# Shaping a minibinder for a Moraxellaceae DUF2442 domain-containing protein

Target sequence: MAQKPKTRKFEVFYRDARYPKTLLSKPVEAFNPTAARGAIRWDACKDGIDISISKVVEIKEDKECVA

Starting minibinder, 83 residues: SAVARSLLESVPDFSPGNRDVVREIIRRAMNDKRFRRLVRKRPSIRSNFIAYLMTFGMRGQLSSPDKVARFIINELERVAAAQ

The two are predicted to dock like this:
């Protein structure tokens, strides 16, 4: 098959409107931070869950040097 | 149309059915006044739109072109308004 572009890993932090005191997070693979938050919101919309995205943090394993 | 062709060329084929769906999503987006305004005003909108298509394609979530196009445009508008 054709070449696959490389994804990036993100942790998306969000709150469920029904439980606003609880900060939740979910890992997602996406091509940029905007698409990562969109993927989480798309999933929430399918479940009928109203969420508020607090932040998106990229998980970059290549920041850790191997000695 | 030149923008539409460039967008289509930027998204790889994840499967034969996905290419037709991607083409239709792009067509609907380019017919949307909000998307055309955002693309003209914000250099990042094109790259974010491509990232959405690629991410949804990889996740197997390219279903209804109308539903996906509307969702992505709404999200891009939300992000632009927050800036």
């Amino acid at each position: 098959m054709a070449q696959k572009p490389k994804t990036r890993k993100f942790e998306v932090f969000y709150r469920d409107a029904r439980y606003p005191k609880t900060l939740l997070s979910k890992p997602v693979e996406a091509f940029n931070p905007t698409a990562a938050r969109g993927a989480i919101r798309w999933d929430a919309c399918k479940d009928g869950i109203d969420i508020s995205i607090s932040k998106v943090v990229e998980i970059k394993e290549d920041k850790e040097c191997v000695a | 149309s030149a923008v539409a062709r460039s967008l289509l060329e930027s998204v790889p084929d994840f499967s034969p059915g996905n290419r037709d769906v991607v083409r239709e999503i792009i067509r609907r987006a380019m017919n949307d006044k909000r998307f055309r305004r955002l693309v003209r005003k914000r250099p990042s909108i094109r790259s974010n739109f491509i990232a959405y298509l690629m991410t949804f394609g990889m996740r197997g979530q390219l279903s209804s072109p109308d539903k996906v196009a509307r969702f992505i445009i709404n999200e891009l508008e939300r992000v632009a308004a927050a800036q």

The site centers on a target helix bearing Thr34, Ala35, Gly38, Ala39, Arg41, Trp42 and Asp43, and extends over the preceding strand and loop to Pro5 and Thr7. The binder covers it mainly with helices 4 and 5. All structures and binding effects described here are predicted by computation; none has been measured. Each mutant edits the running best, initially the starting binder, and is compared with it.

## 1. Arg27Glu, Ser47Val, Met58Asn

With Arg27Glu, Ser47Val and Met58Asn, predicted binding is much weaker, and no reliable complex emerges. Binder Met58 originally lies against target Thr7, Glu29 and Phe31, while the other two positions make little or no contact. Shortening this nonpolar side chain to an amide is a plausible cause.

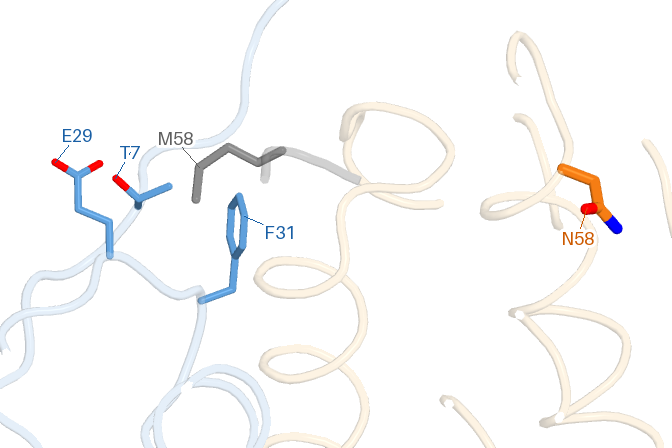
Met58Asn overlaid on the earlier pose near target Thr7, Glu29 and Phe31, with the old side chain gray, the new one orange and target residues blue. Throughout, dashed lines are the polar contacts of just the one model drawn; the text counts only contacts that most of the models share.

## 2. Asn48Ser, Phe71Val, Val79Gln

Combining Asn48Ser, Phe71Val and Val79Gln is computed to be strongly unfavorable, leaving the binder's placement uncertain. Valine probably cannot span target Gly38, Arg41 and Trp42 as phenylalanine does, and serine may miss asparagine's hydrogen bond to target Asn32.

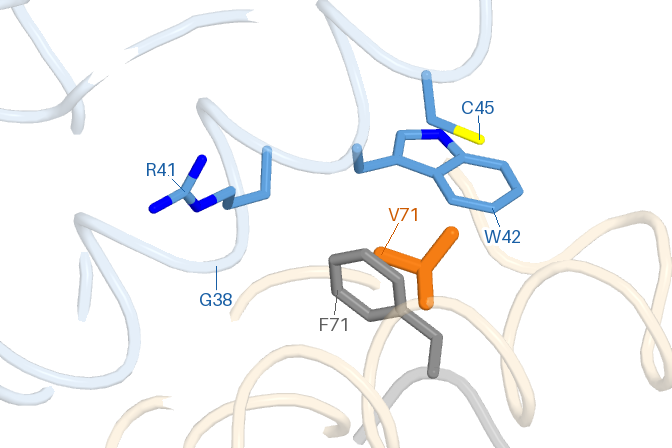
Phe71Val beside target Gly38, Arg41, Trp42 and Cys45.

## 3. Ala51Ile, Phe71Thr, Glu75His

Ala51Ile, Phe71Thr and Glu75His make predicted binding far weaker. The new contacts are unresolved, but the binder gives up both an aromatic ring and a salt bridge at target Arg41. Isoleucine may also crowd target Asn32.

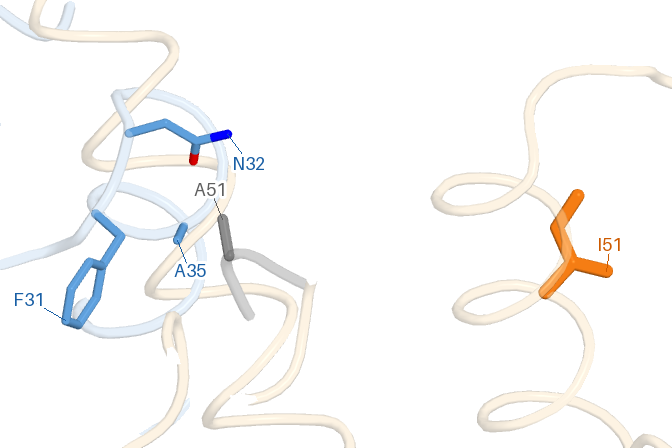
Ala51Ile overlaid on the earlier pose near target Phe31, Asn32 and Ala35.

## 4. Phe56His, Met58Gly, Arg59Tyr

Predicted binding weakens sharply with Phe56His, Met58Gly and Arg59Tyr. Without a dependable structure, all three are suspects: histidine offers target Trp42 a more polar ring, glycine removes methionine's packing, and tyrosine cannot keep the salt bridge to target Asp43.

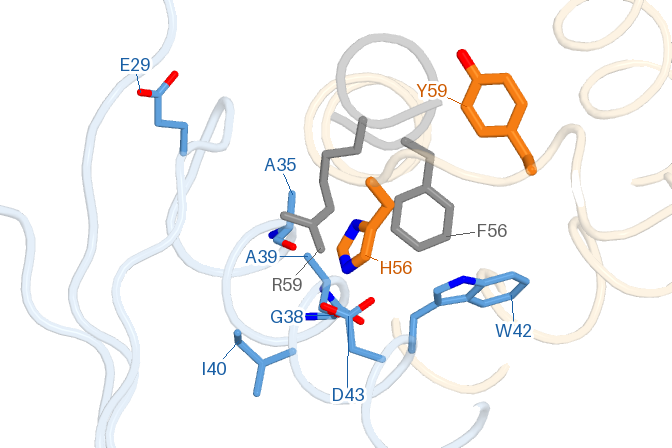
Phe56His and Arg59Tyr overlaid on the earlier pose near target Ala39, Trp42 and Asp43.

## 5. Arg59Glu, Lys67Arg, Val68Leu

The mutant carrying Arg59Glu, Lys67Arg and Val68Leu is computed to be unfavorable. Binder Arg67 and Leu68 both rest against target Trp42. Target Asp43, however, loses its salt bridge to binder position 59 and its hydrogen bond to binder Gln61, suggesting that the charge reversal is costly.

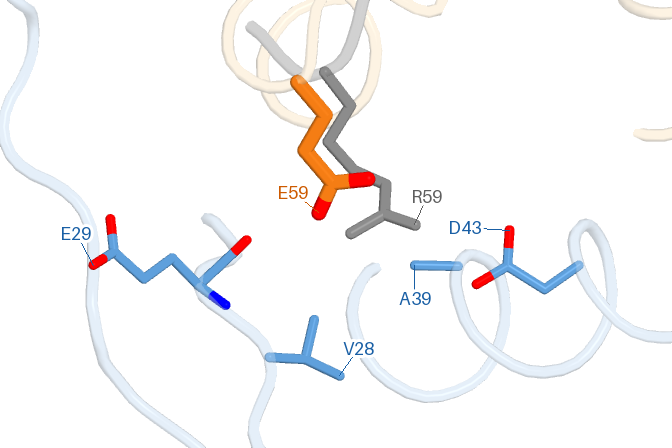
Arg59Glu beside target Val28, Glu29, Ala39 and Asp43.

## 6. Tyr52Phe, Gln61Val, Glu75Tyr

After Tyr52Phe, Gln61Val and Glu75Tyr, predicted binding is far weaker, and the binder cannot be placed reliably. The edits remove the groups that hydrogen-bond to the target's Thr34 backbone and Asp43, along with the charge pairing with its Arg41. Their separate costs are unknown.

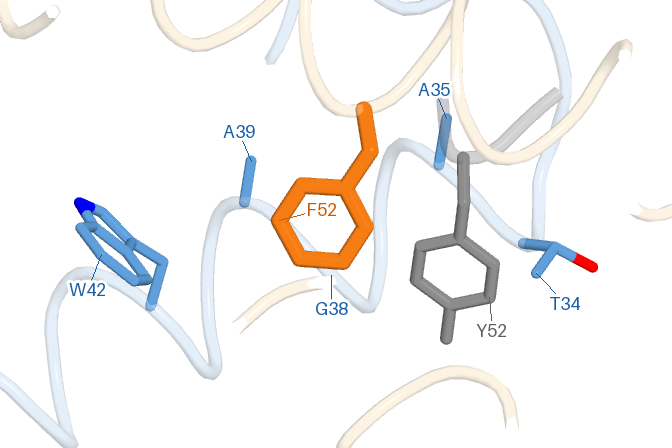
Tyr52Phe beside target Thr34, Ala35 and Gly38.

## 7. Thr55Ile, Gln61Ile, Arg78Asp

Together, Thr55Ile, Gln61Ile and Arg78Asp are computed to be very unfavorable. Both isoleucines still touch the target, but the hydrogen bonds to its Phe31 backbone and Asp43 disappear. These losses apparently outweigh any relief from removing a positive charge near target Arg41.

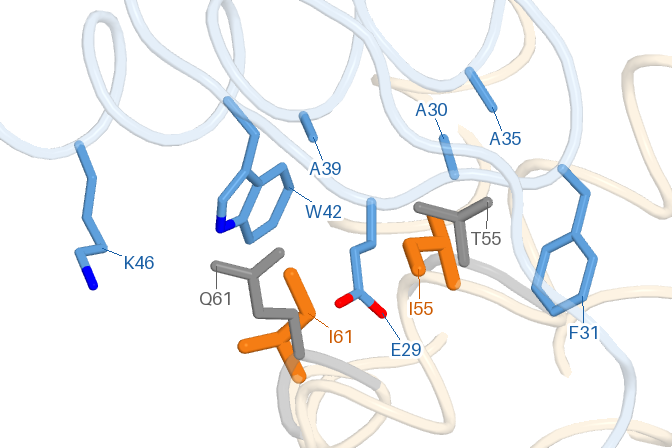
Thr55Ile and Gln61Ile with target Glu29, Ala30, Phe31 and Trp42.

## 8. Ala51Gly, Phe56Tyr, Glu75Arg

Much weaker predicted binding follows Ala51Gly, Phe56Tyr and Glu75Arg, with no trustworthy geometry. Binder Arg75 would likely repel target Arg41, which glutamate attracts. Glycine also removes the methyl group beside target Asn32 and may loosen helix 4.

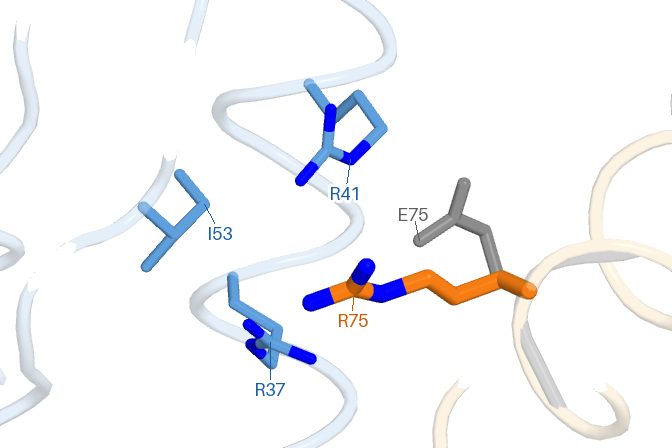
Glu75Arg overlaid on the earlier pose near target Arg37 and Arg41.

## 9. Asp13Leu, Lys41Arg, Asn48Asp

With Asp13Leu, Lys41Arg and Asn48Asp, predicted binding is stronger, and all three edits enter the running best. Binder Asp48 keeps the hydrogen bond to target Asn32 and the contact with target Thr34. Binder Leu13 grazes target Gln3, while binder position 41 stays outside the interface. Elsewhere, binder Arg78 settles against target Arg41. These modest changes do not clearly explain the gain.

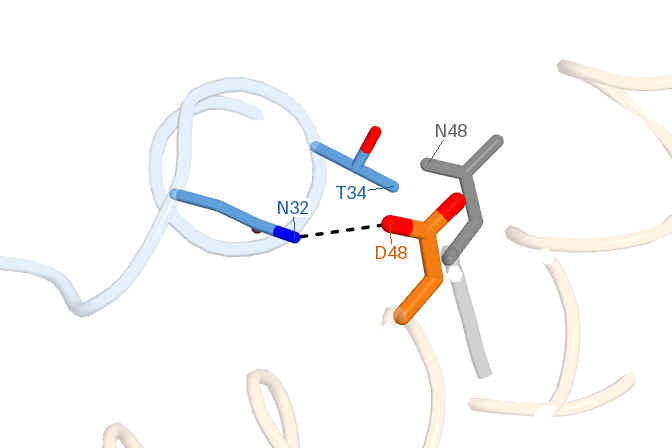
Asn48Asp beside target Asn32 and Thr34.

## 10. Asp48Thr, Met54Glu, Glu75Asp

Asp48Thr, Met54Glu and Glu75Asp are computed to be strongly unfavorable. Binder Asp75 preserves the salt bridge to target Arg41, so suspicion falls more on the other edits. Threonine loses the hydrogen bond to target Asn32, and glutamate leaves target Pro5 while placing a charge against nonpolar target Phe31.

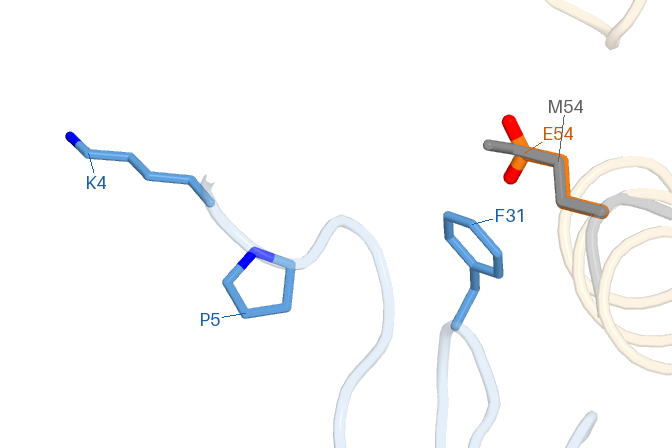
Met54Glu beside target Lys4, Pro5 and Phe31.

## 11. Val22Ala, Tyr52Leu, Lys67Arg

Combining Val22Ala, Tyr52Leu and Lys67Arg is computed to be favorable, making this mutant the running best. Binder Leu52 still covers target Thr34 and Ala35, though tyrosine's hydrogen bond and contact with target Gly38 are gone. Binder Arg67 lies against target Trp42, which lysine only brushes, and binder Ala22 makes no lasting contact.

The smaller leucine may let its neighbors seat better: binder Asp48 gains a hydrogen bond to target Thr34, binder Phe56 reaches target Ala39, and binder Glu75 adds a salt bridge to target Arg37. No single edit can be credited, however.

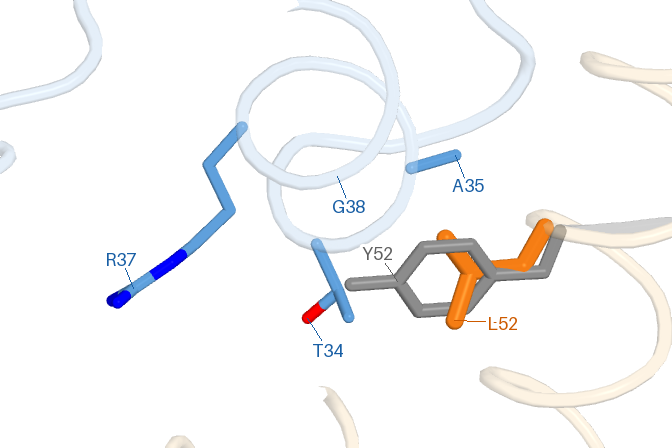
Tyr52Leu beside target Thr34, Ala35, Arg37 and Gly38.

## 12. Phe56Val, Glu75Asn, Arg78Met

Predicted binding becomes far weaker with Phe56Val, Glu75Asn and Arg78Met. Methionine maintains contact with target Arg41, but neutral asparagine forfeits the salt bridges to target Arg37 and Arg41. Valine touches target Trp42 yet falls short of target Gly38 and Ala39. Both losses probably contribute.

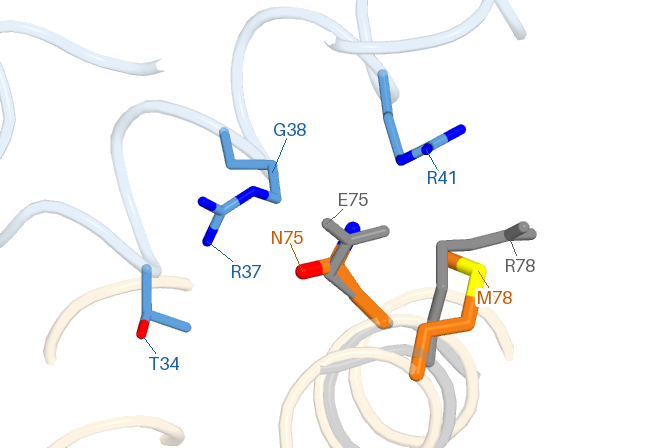
Glu75Asn and Arg78Met with target Thr34, Arg37, Gly38 and Arg41.

## 13. Leu13Phe, Arg67Lys, Arg78Gly

Leu13Phe, Arg67Lys and Arg78Gly leave predicted binding essentially unchanged, so the running best stands. Phenylalanine spreads over target Gln3, Lys4 and Pro5, and lysine retains contact with target Trp42. Glycine removes both packing and a like charge at target Arg41. These effects may be small or may cancel.

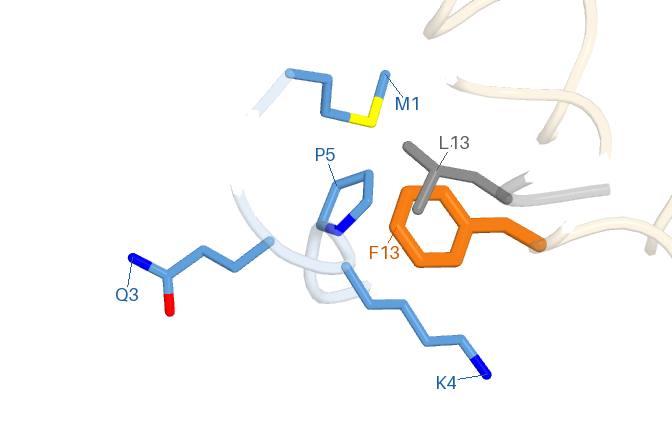
Leu13Phe beside target Met1, Gln3, Lys4 and Pro5.

## 14. Ala51Lys, Arg59Phe, Phe71Met

The mutant with Ala51Lys, Arg59Phe and Phe71Met is computed to be highly unfavorable, and its docking is uncertain. Possible causes include a long lysine beside target Asn32, loss of the charge facing target Asp43, and removal of a ring adjoining target Trp42.

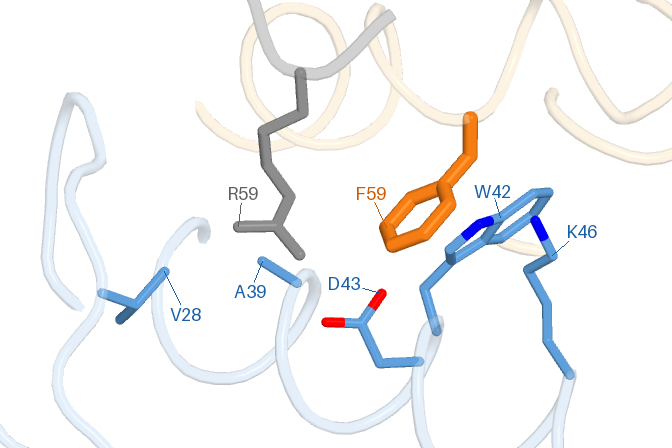
Arg59Phe overlaid on the earlier pose near target Ala39, Trp42 and Asp43.

## 15. Met54Ile, Thr55Glu, Glu75Trp

Met54Ile, Thr55Glu and Glu75Trp greatly weaken predicted binding, yielding no well-defined complex. Glutamate probably fits poorly where threonine nestles against target Ala30 and Ala35, and tryptophan cannot form salt bridges with target Arg37 and Arg41.

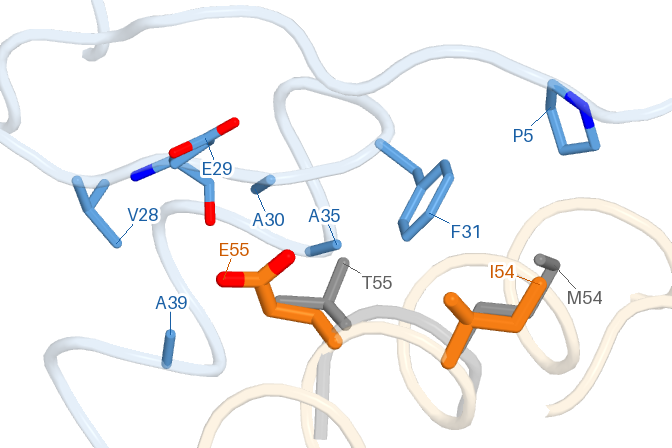
Thr55Glu and Met54Ile overlaid on the earlier pose near target Pro5, Ala30, Phe31 and Ala35.

## 16. Thr55Trp, Gln61Trp, Val79Ser

With Thr55Trp, Gln61Trp and Val79Ser, predicted binding is much weaker. Both tryptophans reach target Trp42, and serine gains a hydrogen bond to target Arg37. As in mutant 7, though, the hydrogen bonds to the target's Phe31 backbone and Asp43 vanish, and added bulk appears a poor substitute.

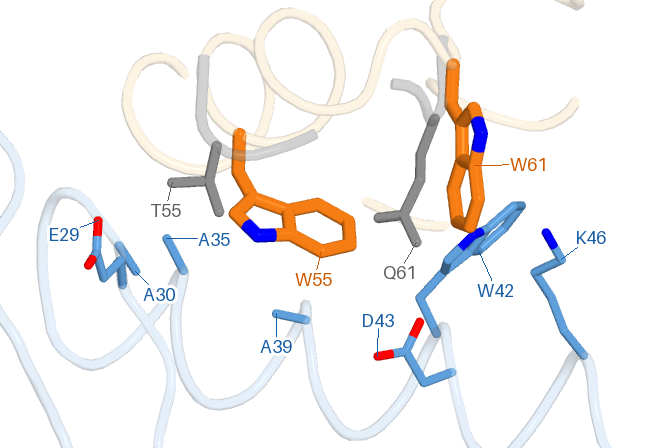
Thr55Trp and Gln61Trp with target Ala39, Trp42 and Asp43.

## 17. Asp48Asn, Phe71Met, Glu75Tyr

Introducing Asp48Asn, Phe71Met and Glu75Tyr is computed to be very unfavorable, and the new contacts cannot be assigned. Because the starting binder accommodates Asn48, the likelier causes are the lost ring and carboxylate, which both meet target Arg41.

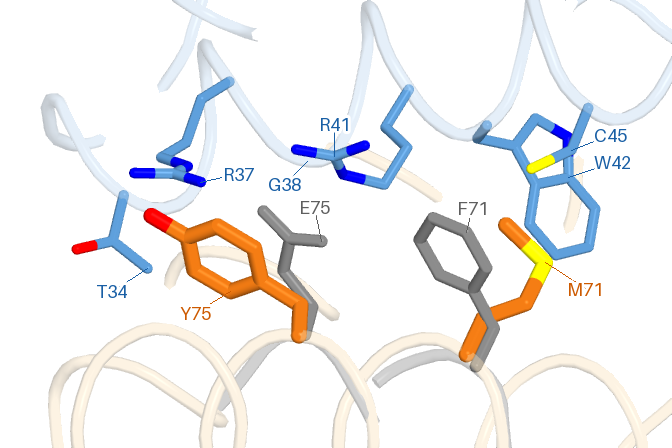
Glu75Tyr and Phe71Met overlaid on the earlier pose near target Arg37, Gly38, Arg41 and Trp42.

## What the target wants from a binder

The best design is mutant 11, whose predicted binding is much stronger than the starting binder's and whose interface is modelled with confidence. It carries Asp13Leu, Val22Ala, Lys41Arg, Asn48Asp, Tyr52Leu and Lys67Arg.

Final sequence: SAVARSLLESVPLFSPGNRDVAREIIRRAMNDKRFRRLVRRRPSIRSDFIALLMTFGMRGQLSSPDRVARFIINELERVAAAQ

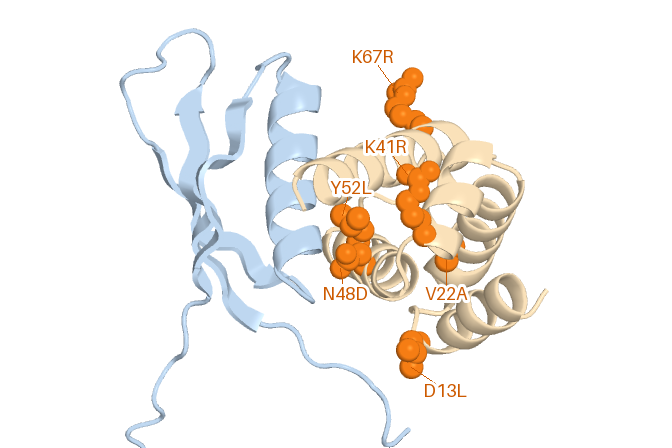
The final complex, with the target pale blue, the binder pale orange and side chains that differ from the start as orange spheres.

Because every mutant combines edits, preferences at single positions are inferences. The predictions favor a nonpolar center: binder Phe56 and Phe71 over target Gly38 and Trp42, binder Leu52 on target Thr34 and Ala35, and binder Met54 and Met58 along the adjoining strand and loops. Binder position 51 appears to suit alanine, while position 67 accepts arginine or lysine.

Around this center, they favor matched polar groups. Binder Glu75 pairs with target Arg37 and Arg41, and binder Arg59 and Gln61 engage target Asp43. Binder Asp48 hydrogen-bonds to target Asn32 and Thr34, and binder Thr55 to the target's Phe31 backbone. The predictions discourage replacing the central phenylalanines, neutralizing or reversing the paired charges, and trading the hydrogen bonds of binder positions 55 and 61 for hydrophobic bulk.